The target is the YjbR protein from Bacillota.

Target sequence: MMQTREEVIAYCLKYKDVYEDHPFKRSEMTVIRHRKGRKVFAWIFYREDHLWINVKCSPDARDFFRRAYSAVVPAYHLNKEHWNSIIIFDGTIPAEEIKNMIEESYELTKG

Starting minibinder sequence: SMTVEEKIDRVIRIVVEESEDQMEVYDILKEMKDEGKREKIKELKEEVKSKTDNPLIFMMFDEVLSQ

Predicted complex (target, then binder):
């Protein structure tokens, strides 16, 4: 399941050579970073009473997922050409699709 | 390994180009703070105001300056 903050973090931490970081004391924002190069591949935070995940995406995947799901939108605070926000809202996005978007972000940001 | 001047230039480049790893700004600012360069961080924040309105960038400055 990919519905809670804890589930999303646990899934992200299964990837090789990554770690969880909390850069802002006044925010509940979690970032998942590669150990090599320290790039972030998942930004996990609450906004407007929902869990949000920012992920990097290729142009084709960006457009595909934005068209396929109303809960996938141009990224909050990040470069909207290269990042999407996934809004976790009542299970409208299948868990496997969330995992696929996270995996692409992991691959695009590693090394 | 980077000089203070190189760190400043790198932050400005990330901000202007909206490069993919914006978290690097936080990392650089943290290094500058640990090196005792608090006044340089304040000066850089003021310079960056003319180059972006992205709230995330200013959250990073404010977080480091609050430490």
């Amino acid at each position: 399941m990919m519905q809670t903050r804890e589930e999303v973090i646990a899934y992200c931490l299964k990837y090789k050579d990554v770690y969880e970081d909390h850069p802002f004391k006044r925010s509940e924002m979690t970032v998942i970073r590669h150990r090599k190069g320290r790039k972030v591949f998942a930004w996990i935070f609450y906004r407007e009473d929902h869990l949000w995940i920012n992920v990097k995406c290729s142009p084709d995947a960006r457009d595909f997922f934005r068209r396929a799901y109303s809960a996938v939108v141009p990224a909050y605070h990040l470069n909207k050409e290269h990042w999407n926000s996934i809004i976790i809202f009542d299970g409208t996005i299948p868990a496997e699709e969330i995992k696929n978007m996270i995996e692409e972000s992991y691959e695009l940001t590693k090394g | 390994s980077m000089t203070v001047e190189e760190k400043i230039d790198r932050v400005i480049r990330i901000v202007v180009e909206e490069s993919e790893d914006q978290m690097e700004v936080y990392d650089i600012l943290k290094e500058m703070k640990d090196e005792g360069k608090r006044e340089k961080i304040k000066e850089l924040k003021e310079e960056v105001k003319s180059k972006t309105d992205n709230p995330l960038i200013f959250m990073m400055f404010d977080e480091v300056l609050s430490q």

All structures and binding changes described here are computational predictions, not experimental observations.

## Mutant 1: positions 21, 22, 31 and 63

Introduced into the starting binder, our first template, Asp21Ile, Gln22Arg, Glu31Pro and Glu63Gln are a large setback for predicted binding. In the template, Asp21 rests against target Lys39, Gln22 only grazes the target, and Glu31 forms a salt bridge with target Arg38. Binder Glu63 lies against target Phe24 and Lys25 and hydrogen-bonds to the Lys25 backbone.

The mutant cannot be placed reliably on the target. It loses three negative charges near basic target residues, and proline may distort helix 2, but these effects cannot be separated. We keep the template.

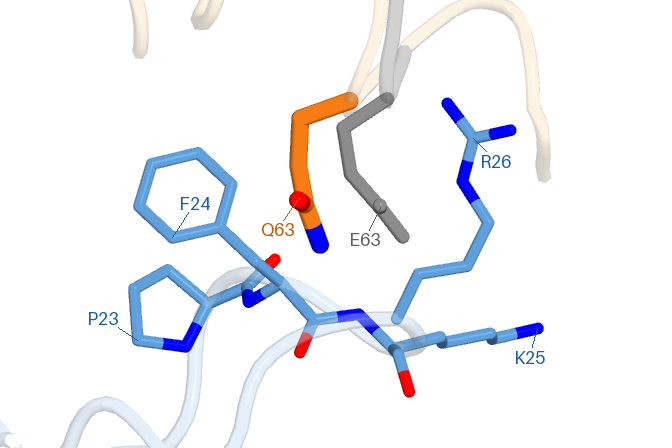
Glu63Gln, laid onto the template's pose near target Phe24 and Lys25, with the old side chain in gray, the new one in orange and target residues in blue. The close-ups each come from a single predicted structure, whose polar contacts are dashed; the text counts only contacts that most of the models share.

## Mutant 2: positions 20 and 63

The binder bearing Glu20Leu and Glu63Gln is predicted to stick far worse than the template, and no dependable complex emerges. Glu20, in a binder loop, forms a salt bridge with target Lys56, which leucine cannot do. Glutamine at 63 keeps the shape of glutamate without its charge. Either loss could be responsible, and neither mutation is kept.

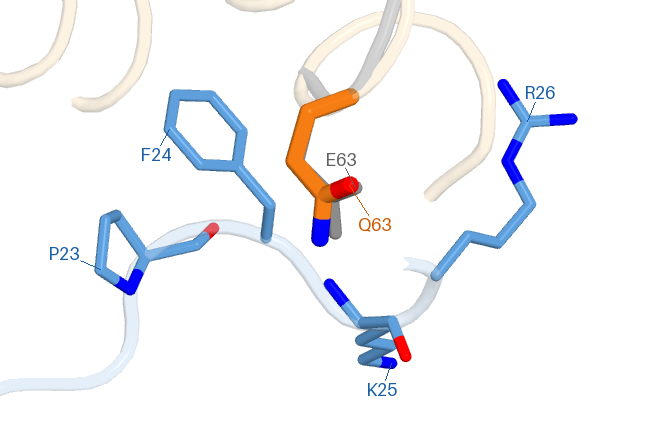
Glu63Gln, laid onto the template's pose beside target Pro23, Phe24, Lys25 and Arg26.

## Mutant 3: positions 23, 26, 55 and 60

With Met23Gln, Tyr26Asp, Pro55Ala and Met60Lys in place, the binder is expected to underperform the template by a wide margin. Met23, in helix 2, sits against target Pro23, Val40 and Trp43, while binder Tyr26 touches that proline and hydrogen-bonds to its backbone. From helix 4, Pro55 meets target His77 and Met60 meets target Phe24.

The mutant has no clear binding mode. Polar and charged groups probably suit this largely hydrophobic surface poorly, because burial strips them of water. The template stays.

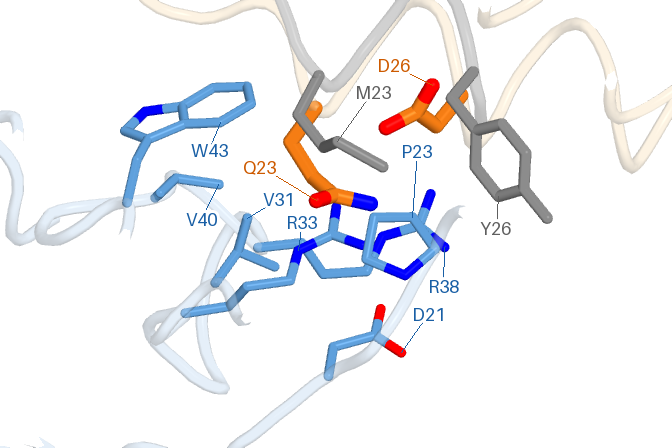
Met23Gln and Tyr26Asp, laid onto the template's pose near target Pro23, Val40 and Trp43.

## Mutant 4: position 55

When Pro55Leu is applied, predicted binding persists about unchanged. The proline in helix 4 leans on target His77, whereas leucine only brushes it. This suggests that close packing here contributes little. With nothing gained, the template keeps Pro55.

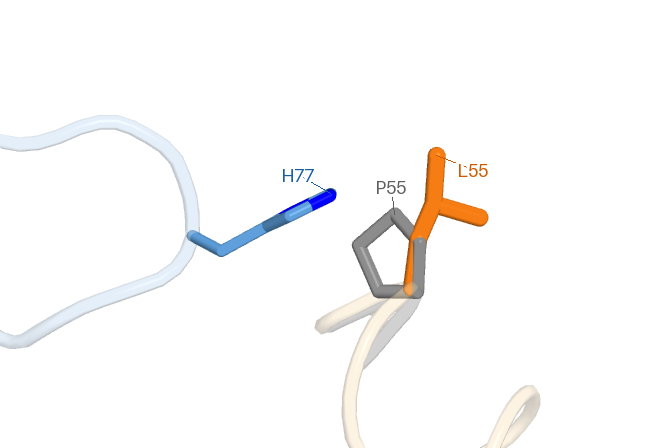
Pro55Leu beside target His77.

## Mutant 5: position 60

Versus the template, Met60Phe is predicted to bind better. Methionine at this helix 4 position contacts target Phe24, and phenylalanine reaches both Phe24 and Trp43. A broad, rigid ring plausibly fits these aromatic neighbors better than a flexible chain does.

Elsewhere, binder Met23 gains contact with target Arg33, and binder Glu31 loses its salt bridge to target Arg38, so that bridge appears dispensable. This mutant becomes the template.

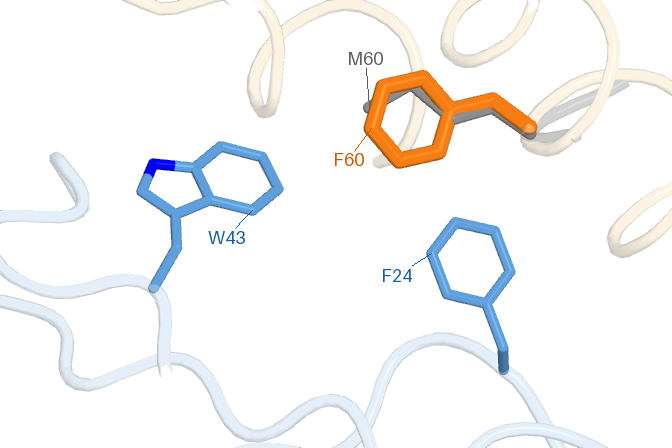
Met60Phe with target Phe24 and Trp43.

## Mutant 6: position 27

Introduced into this binder, Asp27Glu is a major setback for computed binding. Asp27, in helix 2, forms salt bridges with target Arg33 and Arg38. Glutamate has the same charge and just one more methylene, yet the mutant yields no trustworthy complex. The arginine pair probably needs the carboxylate at a particular distance from the helix. Asp27 stays.

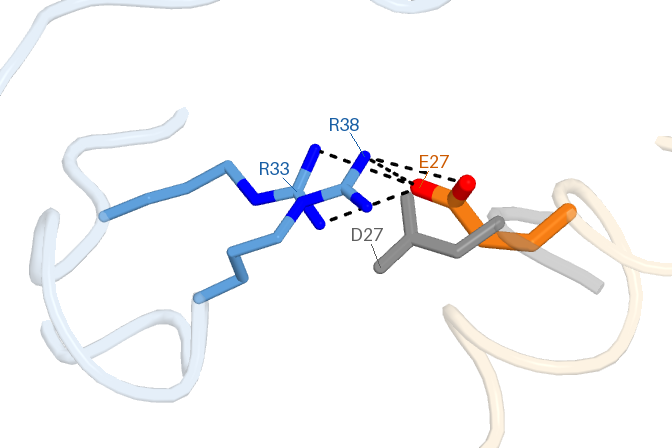
Asp27Glu with target Arg33 and Arg38.

## Mutant 7: position 63

The binder bearing Glu63Asn is expected to hold the target far more weakly than the template does, and its placement becomes uncertain. Glu63 extends from helix 4 along target Phe24 to hydrogen-bond with the backbone of target Lys25. Asparagine is shorter and neutral, so it may fall short of that backbone or bond to it less strongly. We retain Glu63.

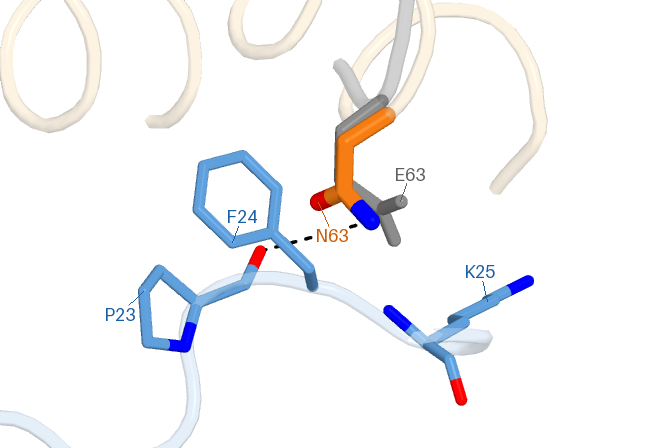
Glu63Asn near target Pro23, Phe24 and Lys25.

## Mutant 8: positions 20 and 54

With Glu20Trp and Asn54His in place, the binder falls far below the template in predicted binding. Both positions lie in binder loops. Glu20 pairs with target Lys56 and touches target His82, while Asn54 hydrogen-bonds to the backbone of target His77.

Neither replacement keeps a consistent contact with the target. The larger rings apparently cannot stand in for these specific polar interactions, although we cannot tell which loss costs more. Both mutations are dropped.

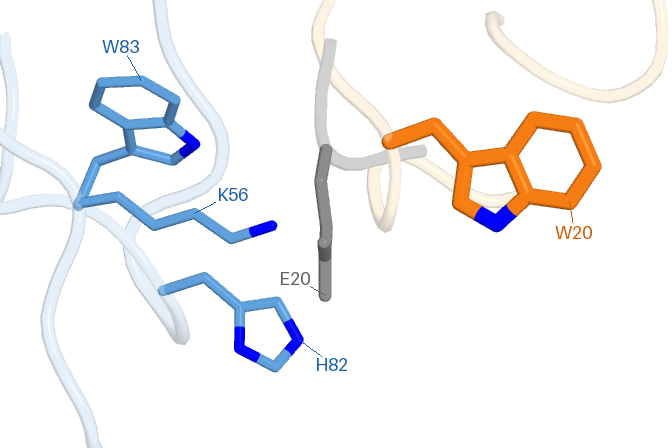
Glu20Trp with target Lys56, His82 and Trp83.

## Mutant 9: position 59

When Met59Arg is applied, affinity is expected to stay about the same. Arginine preserves the contact from helix 4 to target Phe24 and adds a hydrogen bond to target Ser27, while binder Asp27 loses its packing against target Arg38. An extra hydrogen bond need not help, perhaps because it only replaces one made with water. The template keeps Met59.

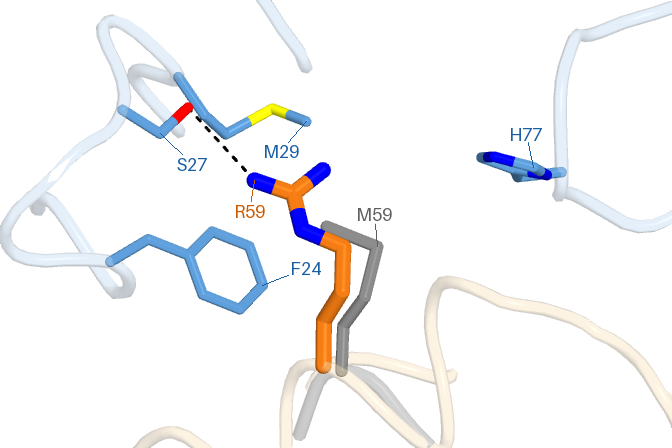
Met59Arg among target Phe24, Ser27, Met29 and His77.

## Mutant 10: positions 22 and 26

Versus the template, the mutant with Gln22Tyr and Tyr26Phe has better modelled binding. Both mutations lie in helix 2. Gln22 only skims the target loop from His77 to Asn79, whereas tyrosine settles against Leu78 in that loop. Binder Phe26 keeps the contact with target Pro23 without a hydroxyl group.

The new packing of a ring against leucine is a plausible source of the gain, but neither mutation is tested alone. Both enter the template.

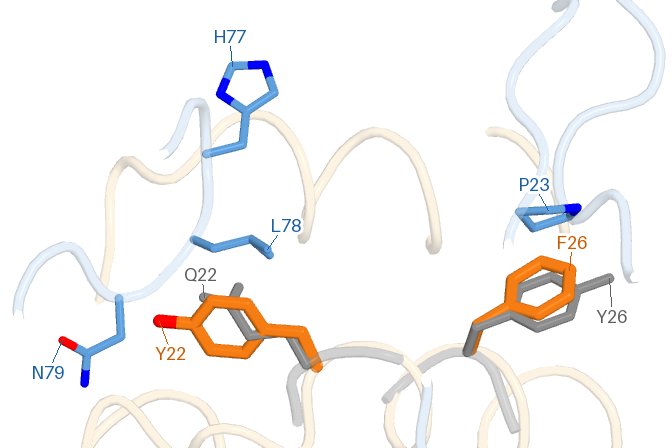
Gln22Tyr and Tyr26Phe with target Pro23, His77, Leu78 and Asn79.

## Mutant 11: positions 20, 26, 54 and 63

Introduced together, Glu20Gln, Phe26Tyr, Asn54Pro and Glu63Arg are a severe setback for predicted binding, leaving no well-defined complex. Template Glu20 has a salt bridge to target Lys56 and a hydrogen bond to target His82, and glutamine cannot supply the bridge. Proline lacks the amide that Asn54 offers target His77, and Arg63 reverses the charge beside target Lys25.

Tyrosine at 26 is tolerated in earlier templates, so the other mutations are likelier causes. None is kept.

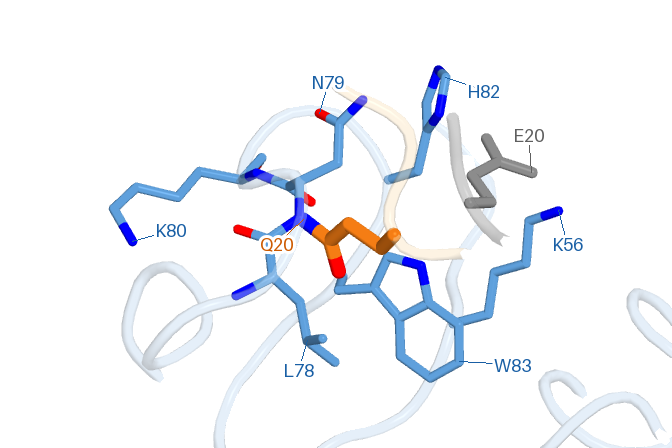
Glu20Gln, laid onto the template's pose near target Lys56, Asn79, His82 and Trp83.

## Mutant 12: positions 20, 26, 60 and 63

The binder bearing Glu20Phe, Phe26Lys, Phe60Leu and Glu63Asp is computed to stick much worse than the template, with no reliable orientation on the target. It gives up the acid paired with target Lys56, the ring on target Pro23, and the ring against target Phe24 and Trp43. Binder Asp63 keeps its charge but has less reach toward target Lys25. Any of these changes could contribute, and the template stands.

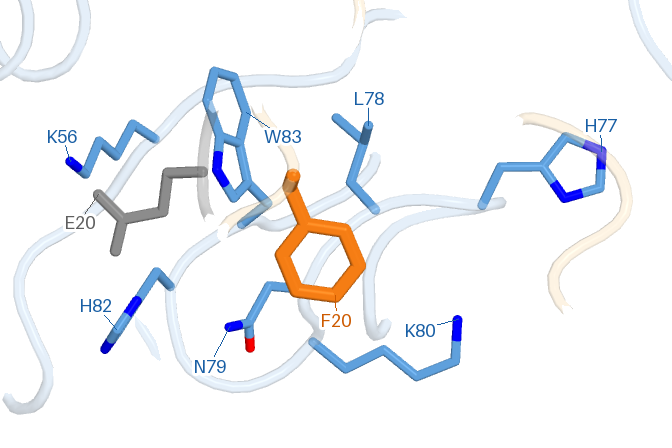
Glu20Phe, laid onto the template's pose near target Lys56, Asn79, His82 and Trp83.

## Mutant 13: positions 21, 23, 26 and 56

With Asp21Glu, Met23Trp, Phe26Tyr and Leu56Ala in place, the binder is predicted to underperform the template greatly, and its bound position is unresolved. Template Met23 nestles among target Pro23, Arg33, Val40 and Trp43, where tryptophan may be too bulky. Leu56, in helix 4, contacts target Phe24, Trp43 and His77, where alanine would probably leave a cavity.

The mutations at 21 and 26 are chemically milder, but their effects cannot be read separately. The template is unchanged.

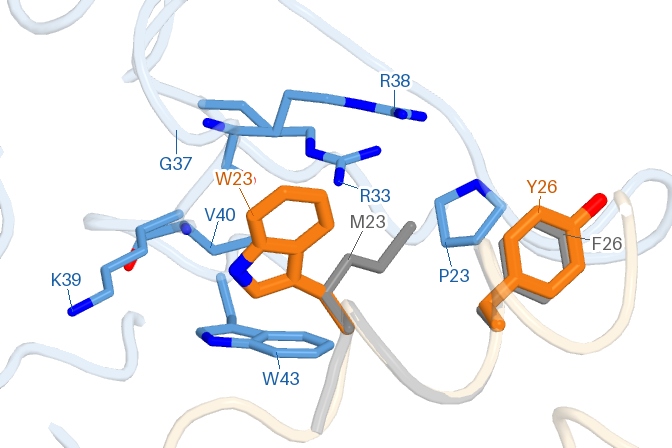
Met23Trp and Phe26Tyr, laid onto the template's pose near target Pro23, Arg33, Val40 and Trp43.

## Mutant 14: positions 19 and 59

When Ser19Asn and Met59Gln are applied, modelled binding holds roughly level. Neither serine nor asparagine at loop position 19 engages the target steadily here, and binder Glu20 loses its packing against target Lys56. Glutamine at 59 touches target Phe24 as methionine and arginine do, suggesting that various long side chains serve there. We stay with the template.

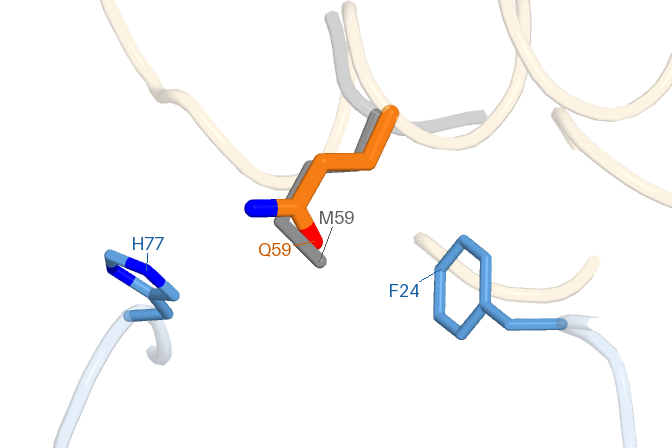
Met59Gln with target Phe24 and His77.

## Mutant 15: positions 9, 19, 21 and 59

Versus the template, the combination of Asp9Glu, Ser19Asn, Asp21Glu and Met59Gln is predicted to bind better. In the binder loop, Asp21 hardly reaches target Lys39, but the longer Glu21 lies against it and forms a salt bridge with target Lys56. The backbone of binder Asn19 now hydrogen-bonds to target Asn79. Binder Glu20 gains a hydrogen bond to target Trp83 and keeps its bridge to Lys56, though it loses packing there. Gln59 still meets target Phe24, and position 9, in helix 1, makes no lasting contact before or after.

Since Ser19Asn and Met59Gln together are about neutral, the gain seems to need at least one of the other two mutations. The contacts point to Asp21Glu, though no mutant isolates it. All four enter the template.

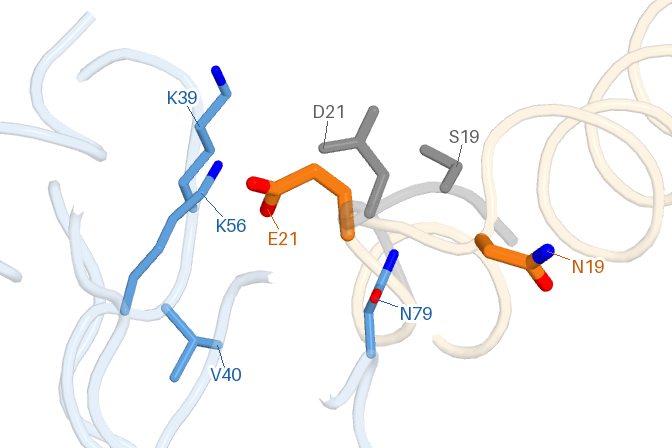
Asp21Glu and Ser19Asn with target Lys39, Val40, Lys56 and Asn79.

## Mutant 16: positions 3 and 22

Introduced into this template, Thr3Ser and Tyr22Met are a setback for expected binding. Binder position 3 has no stable target contact with either residue. Met22 keeps the contact with target Leu78 and adds target Trp43. The binder also gains a hydrogen bond from its Glu18 backbone to target Asn79, and packing from Asp27 to target Arg38.

However, binder Glu20 loses its hydrogen bonds to target His82 and Trp83. Tyrosine may therefore help position the neighboring binder loop, a role that could outweigh the added contacts. Neither mutation is kept.

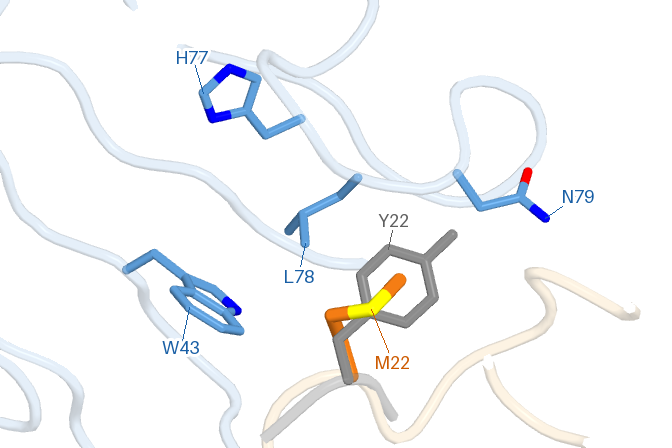
Tyr22Met with target Trp43, His77, Leu78 and Asn79.

## Mutant 17: positions 20, 22, 26 and 27

The binder bearing Glu20Lys, Tyr22Phe, Phe26Leu and Asp27Ser is predicted to stick far worse than the template, and no convincing complex forms. Lys20 would face target Lys56 with a like charge, and Ser27 cannot form salt bridges with target Arg33 and Arg38. These changes probably matter more than the two that leave hydrophobic groups facing target Leu78 and Pro23, although the effects are not separated. The template is retained.

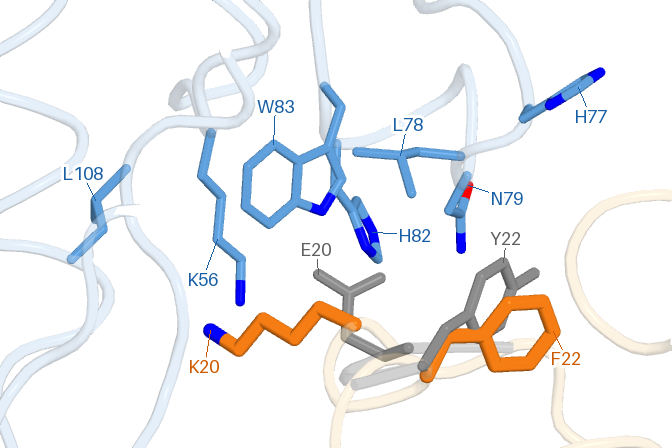
Glu20Lys and Tyr22Phe, laid onto the template's pose near target Lys56, Leu78, His82 and Trp83.

## What this target wants from a binder

The best design is mutant 15, whose predicted binding is far better than that of the starting binder and whose interface is modelled with confidence. It carries Asp9Glu, Ser19Asn, Asp21Glu, Gln22Tyr, Tyr26Phe, Met59Gln and Met60Phe.

Final sequence: SMTVEEKIERVIRIVVEENEEYMEVFDILKEMKDEGKREKIKELKEEVKSKTDNPLIFQFFDEVLSQ

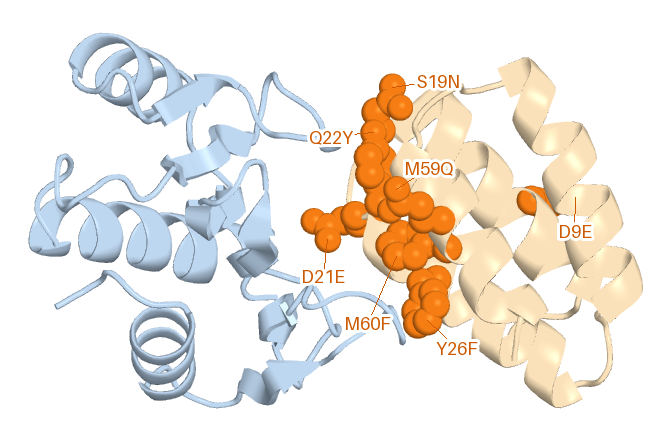
The final complex, with the target in pale blue, the binder in pale orange and side chains that differ from the start as orange spheres.

The predictions favor a hydrophobic center, with binder Met23, Phe26, Leu56 and Phe60 covering target Pro23, Phe24, Val40 and Trp43. The clearest single gain is the aromatic ring at 60. Alongside this center, tyrosine appears preferred at 22 against target Leu78, and binder Asn54 supplies a hydrogen bond to the backbone of target His77.

Around the center, they favor acidic side chains of suitable length: aspartate at 27 for target Arg33 and Arg38, glutamate at 63 for the backbone of target Lys25, and glutamates at 20 and 21 for target Lys56 and its neighbors. Single mutations support the choices at 27 and 63, while those at 20 and 21 are inferred from combinations. Binder positions 55 and 59 tolerate the replacements tested singly.

The predictions argue against lengthening Asp27 or exchanging Glu63 for a short, neutral residue. Less directly, they also argue against replacing Glu20, putting charges or large size changes into the hydrophobic center, and placing proline within helix 2.